Mutating a minibinder against a Methylococcus capsulatus protein

The target is a conserved domain protein from Methylococcus capsulatus.

Target sequence: MTDTTPRWHYRFDNYRRAFSLLREAMEQERPLTQLEKEGVIQRFEYTMELAWKTLKDYLESENVVFDQITPRAVIRRAFEAGVIRQGEAWQNALDARNRMSHTYNFETFERVIDDIRSSYLAAFDELYEFLLAKRAEGS

Starting binder sequence: DSELYSDVVAPVRLPIEDLFEDDKYKDAAKKLFKKLKKKVKKKVKDAIDELKASNGKPTKEDYLIAKRQLNREFFSEIDDEKVEIVEAFDQ

Predicted starting complex, target first:
Amino acid sequence: MTDTTPRWHYRFDNYRRAFSLLREAMEQERPLTQLEKEGVIQRFEYTMELAWKTLKDYLESENVVFDQITPRAVIRRAFEAGVIRQGEAWQNALDARNRMSHTYNFETFERVIDDIRSSYLAAFDELYEFLLAKRAEGS
Amino acid sequence: DSELYSDVVAPVRLPIEDLFEDDKYKDAAKKLFKKLKKKVKKKVKDAIDELKASNGKPTKEDYLIAKRQLNREFFSEIDDEKVEIVEAFDQ
């Protein structure tokens, strides 16, 4: 048993910051400009990247060993371990992030932004609250 | 210095700004930022060369797509480097 800070604590801090920035953008009431929509998509992609990397580090700190280190494998394992409970929302978010890497059209951007508001923010918040509680337990 | 270079390098400091604010990490943050600027210069040059090779005259949308892809790639690398810096000093 080590007194050193687990790696996932450092990644969780970065996740918190990325998620906070995404949430802030989604809370503004005025219509988003085209440039602001592109910024929201970028913040969503950043939040997804940090989410799966934080999950990987957390699960490894719990002695999980991965056969493959891919975002989908990590997210599946997190669901199996009860770290995330909204498995379909996470799979849809990962699909959206992968789709955004291969397709640049504005109808797709609009749909993803709607899904961030209606579904993905809640999934990100659940992960945030879970890890916040786990950090407090390890203190 | 192309507009693409400026648009890719400008957001590189933001993810590590908190490291610059702490004297403990400041020198490591400076070294990381210098390393990242060199990588940005090379990656931007490669991206522009690739765009020109495909059809000779890149459009504004081509540059915006390249910018977005490069920003995503650098964000992922920066997060890994930041974690390594903080972990090394704390342990």

Every structure here is computed, and every verdict on binding comes from a predicted score for the interface, not from a measurement.

1. Three binder mutations come together: D to F at position 18 in helix 1, and I to V at position 65 and F to W at position 75 in helix 3. The combination is predicted to weaken binding. Where D18 only grazes target R17, F18 rests against R17 and L21, and binder E21 also reaches R17. V65 keeps the contact with target Y104, and W75 the one with target Y46. These contacts do not explain the decline, and the starting sequence remains the working design.

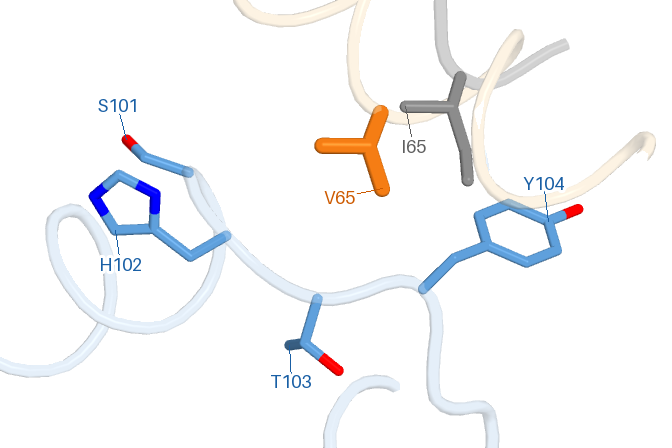
I to V at position 65 near target S101, H102, T103 and Y104, with the old side chain gray, the new one orange and target residues blue. In every panel, a dashed line is a polar contact in that particular model; the text goes by what most predictions agree on, which may be fewer bonds.

2. The binder changes from D to S at position 18 alone, which is predicted to be neutral. Both side chains merely brush target R17, so the negative charge seems to contribute little in this design. The mutation is not kept.

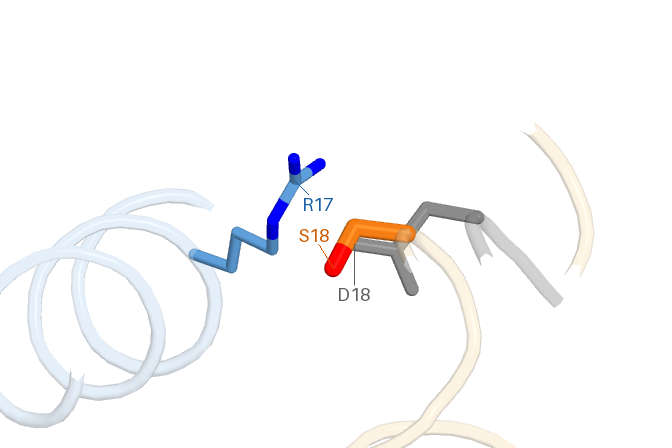
D to S at position 18, beside target R17.

3. This round pairs A to K at position 10, in helix 1, with F to Y at position 75. The score is essentially unchanged. Neither residue at position 10 has a lasting hold on the target. Y75 retains the contact with target Y46 and adds packing and a hydrogen bond with Q42, while binder D79 gains a salt bridge to target K53. The extra polar contacts bring no net benefit, and neither mutation is kept.

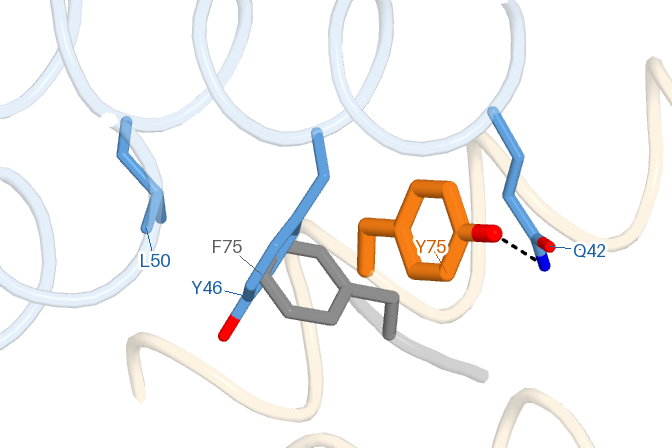
F to Y at position 75, with target Q42, Y46 and L50.

4. The mutation D to V at position 79, in helix 3, is expected to enhance affinity greatly. D79 forms a salt bridge with target R11 and a hydrogen bond with N14, but also lies against the hydrophobic L50. V79 gives up both polar bonds and nestles against L50 and K53, while binder F75 gains contact with target E49. Burying a charge beside a leucine means stripping away its water, a cost that valine probably avoids. V79 enters the working design.

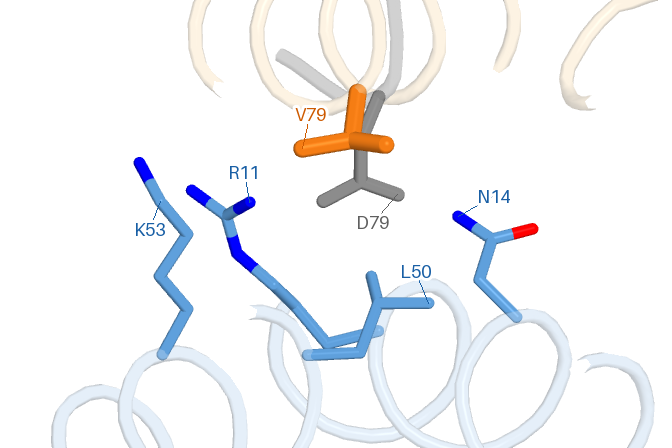
D to V at position 79, among target R11, N14, L50 and K53.

5. Further along helix 3, E to D at position 87 makes the binder less likely to bind, by the model. E87 lies against target R7 and Y10, whereas the shorter D87 makes only a salt bridge with R7. Binder E84 also pairs with R7, and binder D90 bonds to the backbone of target T5. The lost packing appears to outweigh these additions, so E87 stays.

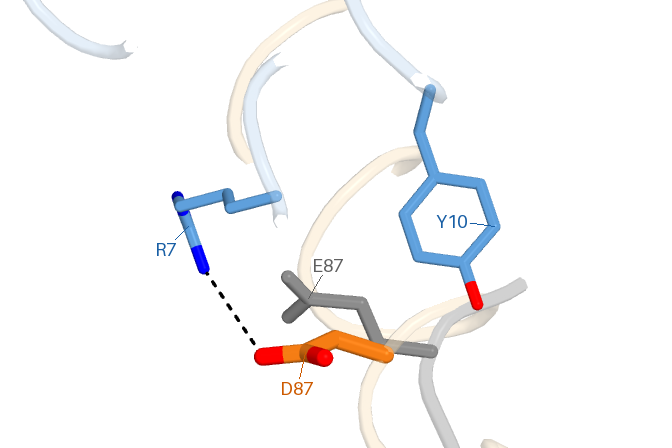
E to D at position 87, with target R7 and Y10.

6. Next comes I to E at position 65, predicted to be strongly deleterious. In the working design, I65 touches T103 in a target loop. E65 touches H102 as well and hydrogen-bonds to the backbone of Y104, but elsewhere binder D18 loses a salt bridge with target R17, and binder K82 is no longer near that arginine. A charge may be costly against this loop, or the binder may sit differently as a whole. The mutation is discarded.

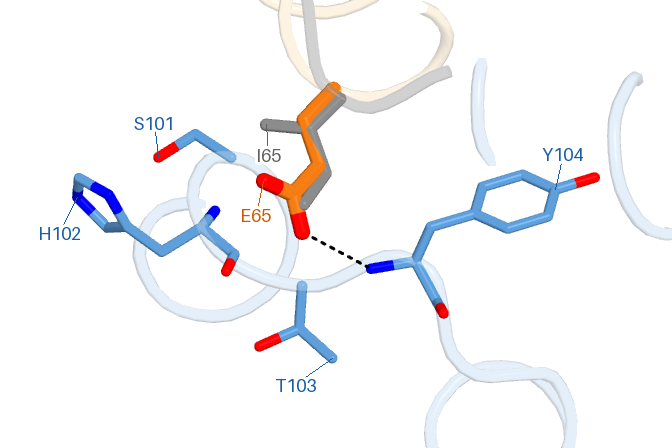
I to E at position 65, beside target S101 through Y104.

7. Near the binder's C-terminus, D to I at position 90 is far inferior by the score. D90 lies against target Y10 and hydrogen-bonds to it. I90 touches Y10 and D3 but cannot make that bond. Binder F75 also loses target E49 and L50, and binder V83 loses Y10, although binder P15, D18 and V79 gain contacts with target Y46, R17 and R11, respectively. The harm may come from this wider rearrangement more than from the missing bond. D90 is retained.

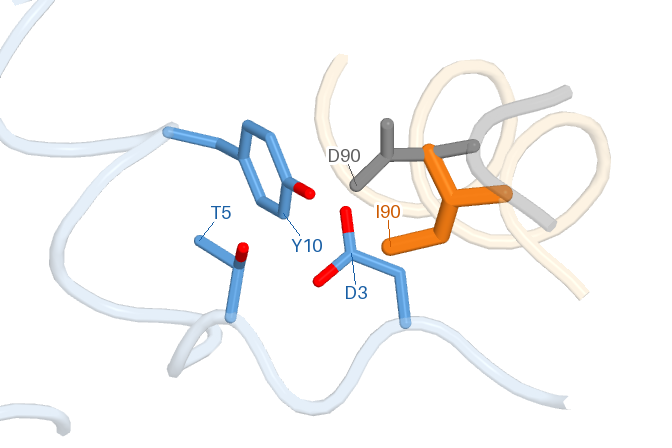
D to I at position 90, with target D3, T5 and Y10.

8. Changing D to P at position 80, within helix 3, is expected to reduce affinity sharply. D80 forms salt bridges with target R11 and K53, while the variant cannot be placed reliably on the target at all. Proline removes the charge and tends to disrupt helices, and either effect could be responsible. The working design keeps D80.

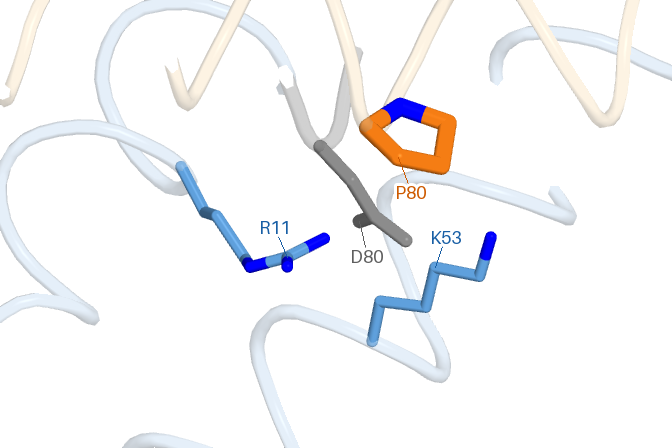
D to P at position 80, with target R11 and K53.

9. Helix 3 receives L to E at position 64, R to V at position 72 and D to L at position 90. Together they are predicted to be neutral. E64 still touches target Y104 but brings its charge close to the like-charged E38. R72 hydrogen-bonds to target S101 while pressing against the positive R97, whereas V72 lies against E45 and E49. L90 keeps contact with target Y10 without the hydrogen bond. Binder I65 and Q69 gain target H102, while binder S76 and V83 lose packing with target E49 and Y10, respectively. Gains and losses may cancel, and none of the mutations is kept.

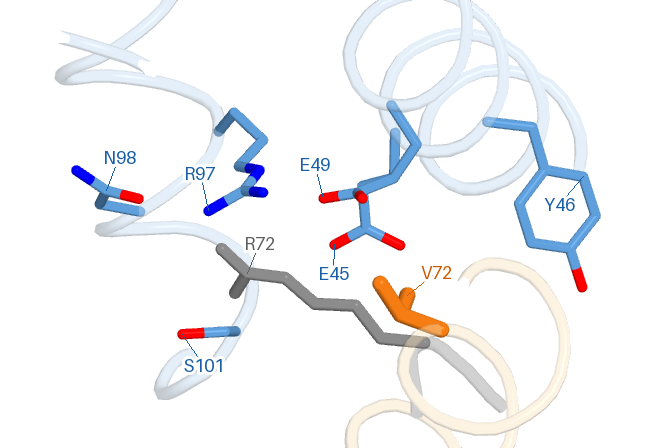
R to V at position 72, with target E45, Y46, E49, R97, N98 and S101.

10. Another helix 3 set combines R to G at position 68, R to Q at position 72 and V to Q at position 86. It is predicted to strengthen binding. G68 abandons the arginine's salt bridge with target E45 and its contacts with M100, Y104 and F109. Q72 hydrogen-bonds to E45 and the backbone of target R97, without putting a positive charge beside that residue. Q86 keeps the valine's contact with target Y10 and adds a hydrogen bond to N14. Binder P15, D18 and I65 gain packing with target Y46, R17 and H102, while binder F75 loses E49 and L50. The neutral glutamines plausibly help, though no single mutation can be credited. All three join the working design.

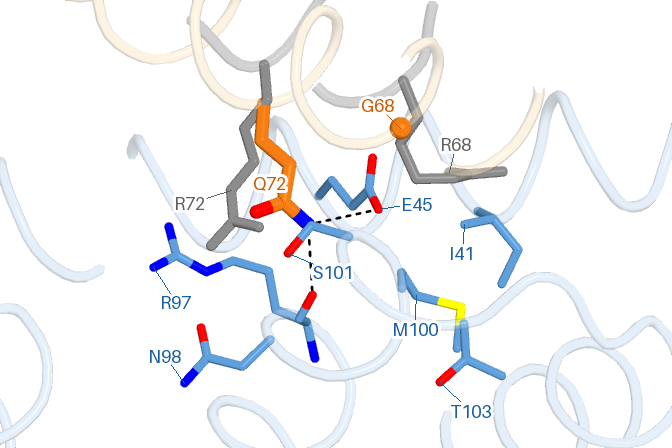
R to Q at position 72 and R to G at position 68, with target residues including E45, R97, M100 and S101.

11. With I to Q at position 78, in helix 3, the binder is much less likely to bind, by the model. Neither residue makes a persistent contact with the target, yet binder P11 loses target Q42 and binder V79 loses target K53. The isoleucine may support the binder's own fold, holding the contact residues in place. It stays.

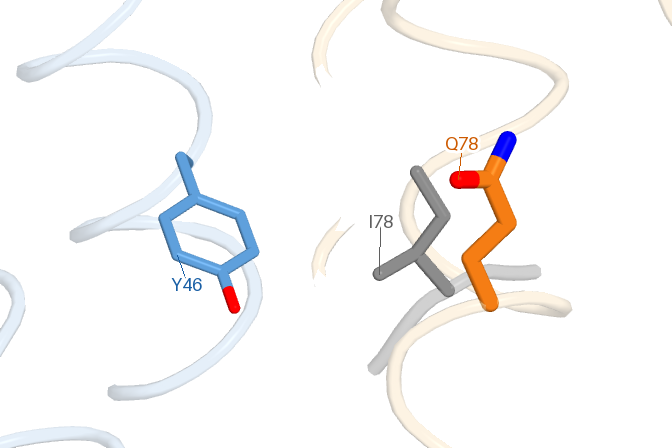
I to Q at position 78, near target Y46.

12. The pair F to H at position 75 and D to Q at position 80 is predicted to be severely deleterious. In the working design, F75 sits against target Q42, E45 and Y46, and D80 bridges R11 and K53. The variant has no trustworthy docked structure. Histidine is smaller and more polar than phenylalanine, and glutamine lacks the charge. The similar result in round 8 casts suspicion on losing D80, but H75 may contribute. Both mutations are dropped.

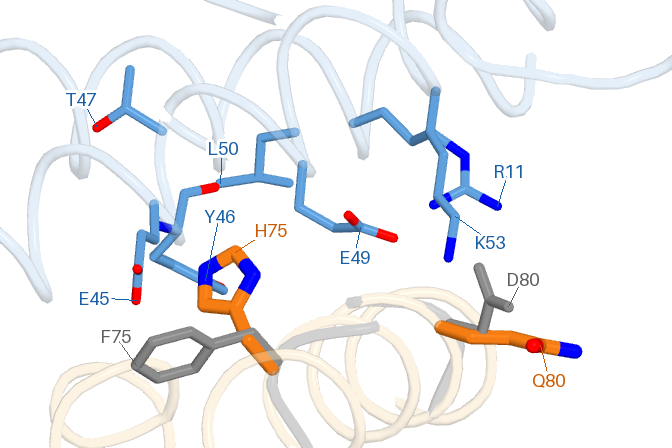
F to H at position 75 and D to Q at position 80, laid onto the earlier design's pose, with target residues including R11, Y46 and K53.

13. Here L to V at position 14, in helix 1, accompanies Q to R at position 72. The result is inferior by the score. V14 reaches target Y46, which L14 does not reliably touch. R72 forms a salt bridge with target E45 but lacks the glutamine's bond to the R97 backbone. Binder Q69 loses packing with target S101, and binder F75 trades target Q42 for E49. This fits a preference for glutamine at position 72, though V14 could share the blame. Neither is carried forward.

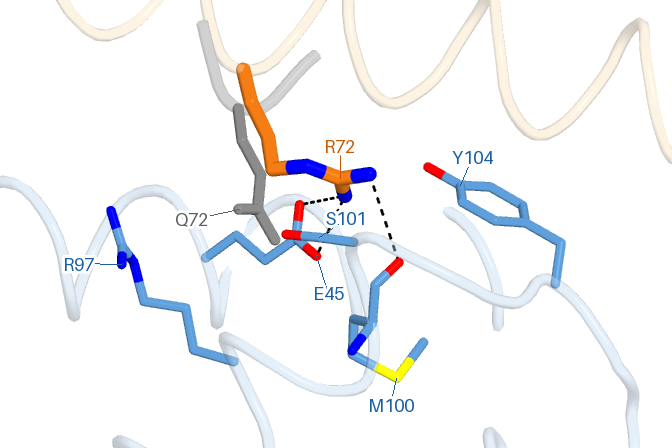
Q to R at position 72, with target E45, R97, M100, S101 and Y104.

14. In helix 1, P to F at position 15 comes with D to S at position 18, and the pair is predicted to be beneficial. F15 meets target Y46 as the proline does, but offers an aromatic ring. S18 replaces the aspartate's salt bridge to target R17 with a hydrogen bond from its backbone, and binder E21 takes over the salt bridge. Binder L19 gains packing with target N14, while binder K82 loses its packing there and Q72 leaves target S101. Since S18 alone is neutral in round 2, F15 is the likelier contributor, although the background has changed. Both enter the working design.

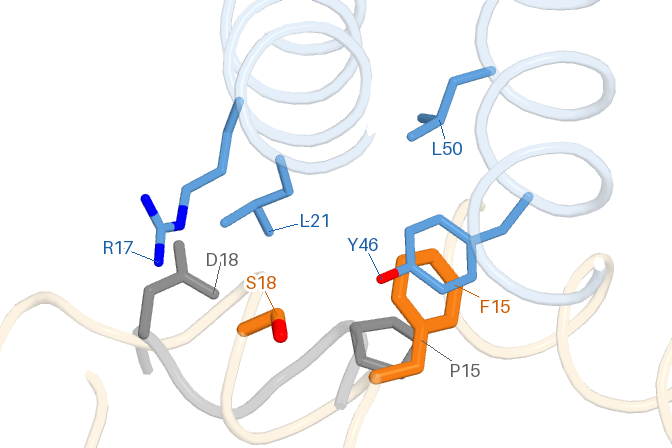
D to S at position 18 and P to F at position 15, with the old binder laid onto the new pose, beside target R17, L21, Y46 and L50.

15. Combining L to K at position 64 with Q to H at position 86 is predicted to weaken binding substantially. K64 still touches target Y104 and H86 still touches Y10, but the hydrogen bond to N14 disappears. So do binder K67's salt bridge with target E38 and binder Q72's hydrogen bond with target E45. These losses plausibly explain the drop, but cannot be assigned to either mutation. The working design is unchanged.

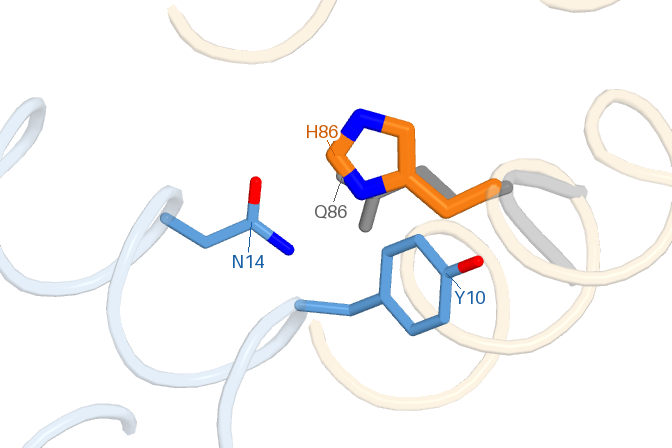
Q to H at position 86, with target Y10 and N14.

16. The mutation S to D at position 76, in helix 3, is expected to reduce affinity. S76 hydrogen-bonds to both target E49 and K53. D76 makes a salt bridge with K53 but sits close to the negative E49. A small neutral hydroxyl can serve both of these oppositely charged neighbors, whereas a carboxylate probably repels one. S76 stays.

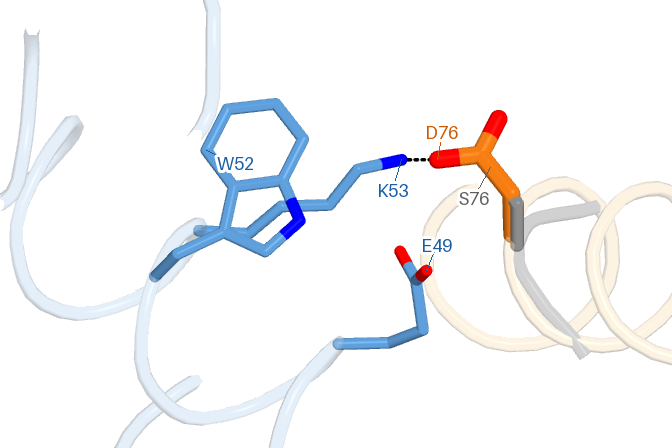
S to D at position 76, with target E49, W52 and K53.

The best design overall comes from round 14 and carries F15, S18, G68, Q72, V79 and Q86. Its interface is modelled with confidence, and it is far superior to the start by the score.

Final binder sequence: DSELYSDVVAPVRLFIESLFEDDKYKDAAKKLFKKLKKKVKKKVKDAIDELKASNGKPTKEDYLIAKGQLNQEFFSEIVDEKVEIQEAFDQ

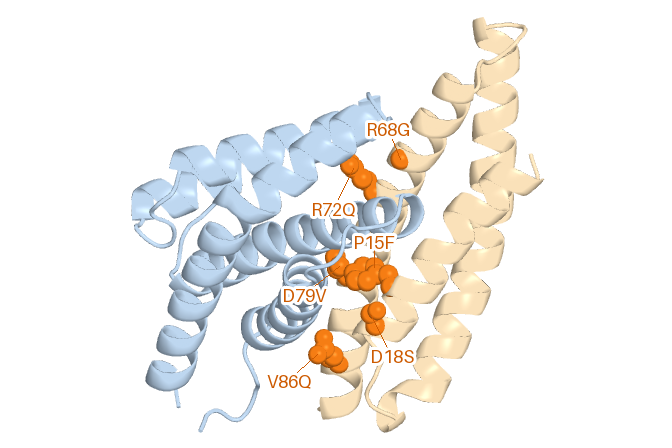
The whole final complex, with the target pale blue, the binder pale orange and side chains that differ from the start as orange spheres.

Against this target, the predictions favor an interface carried mainly by binder helix 3. The clearest preferences are hydrophobic valine at position 79 against target L50, a small neutral hydroxyl at 76 between E49 and K53, and aspartate at 80 for R11 and K53. Phenylalanine at 75 lies against target Y46, and tyrosine appears tolerable there. Toward the helix end, glutamate at 87 and aspartate at 90 engage target Y10.

With less certainty, because these mutations arrive in groups, the predictions favor glutamine at 72 for target E45 and the R97 backbone, and glutamine at 86 for Y10 and N14. In helix 1 they favor an aromatic ring at 15 against Y46, with binder S18 and E21 meeting target R17.

They argue against a negative charge at binder positions 65, 76 or 79, losing the aspartate at 80, shortening the side chain at 87, isoleucine at 90, and a polar replacement for I78, even though that residue has no regular contact with the target. A new salt bridge is no guarantee of better predicted binding when it costs packing or puts a charge beside an unsuitable neighbor.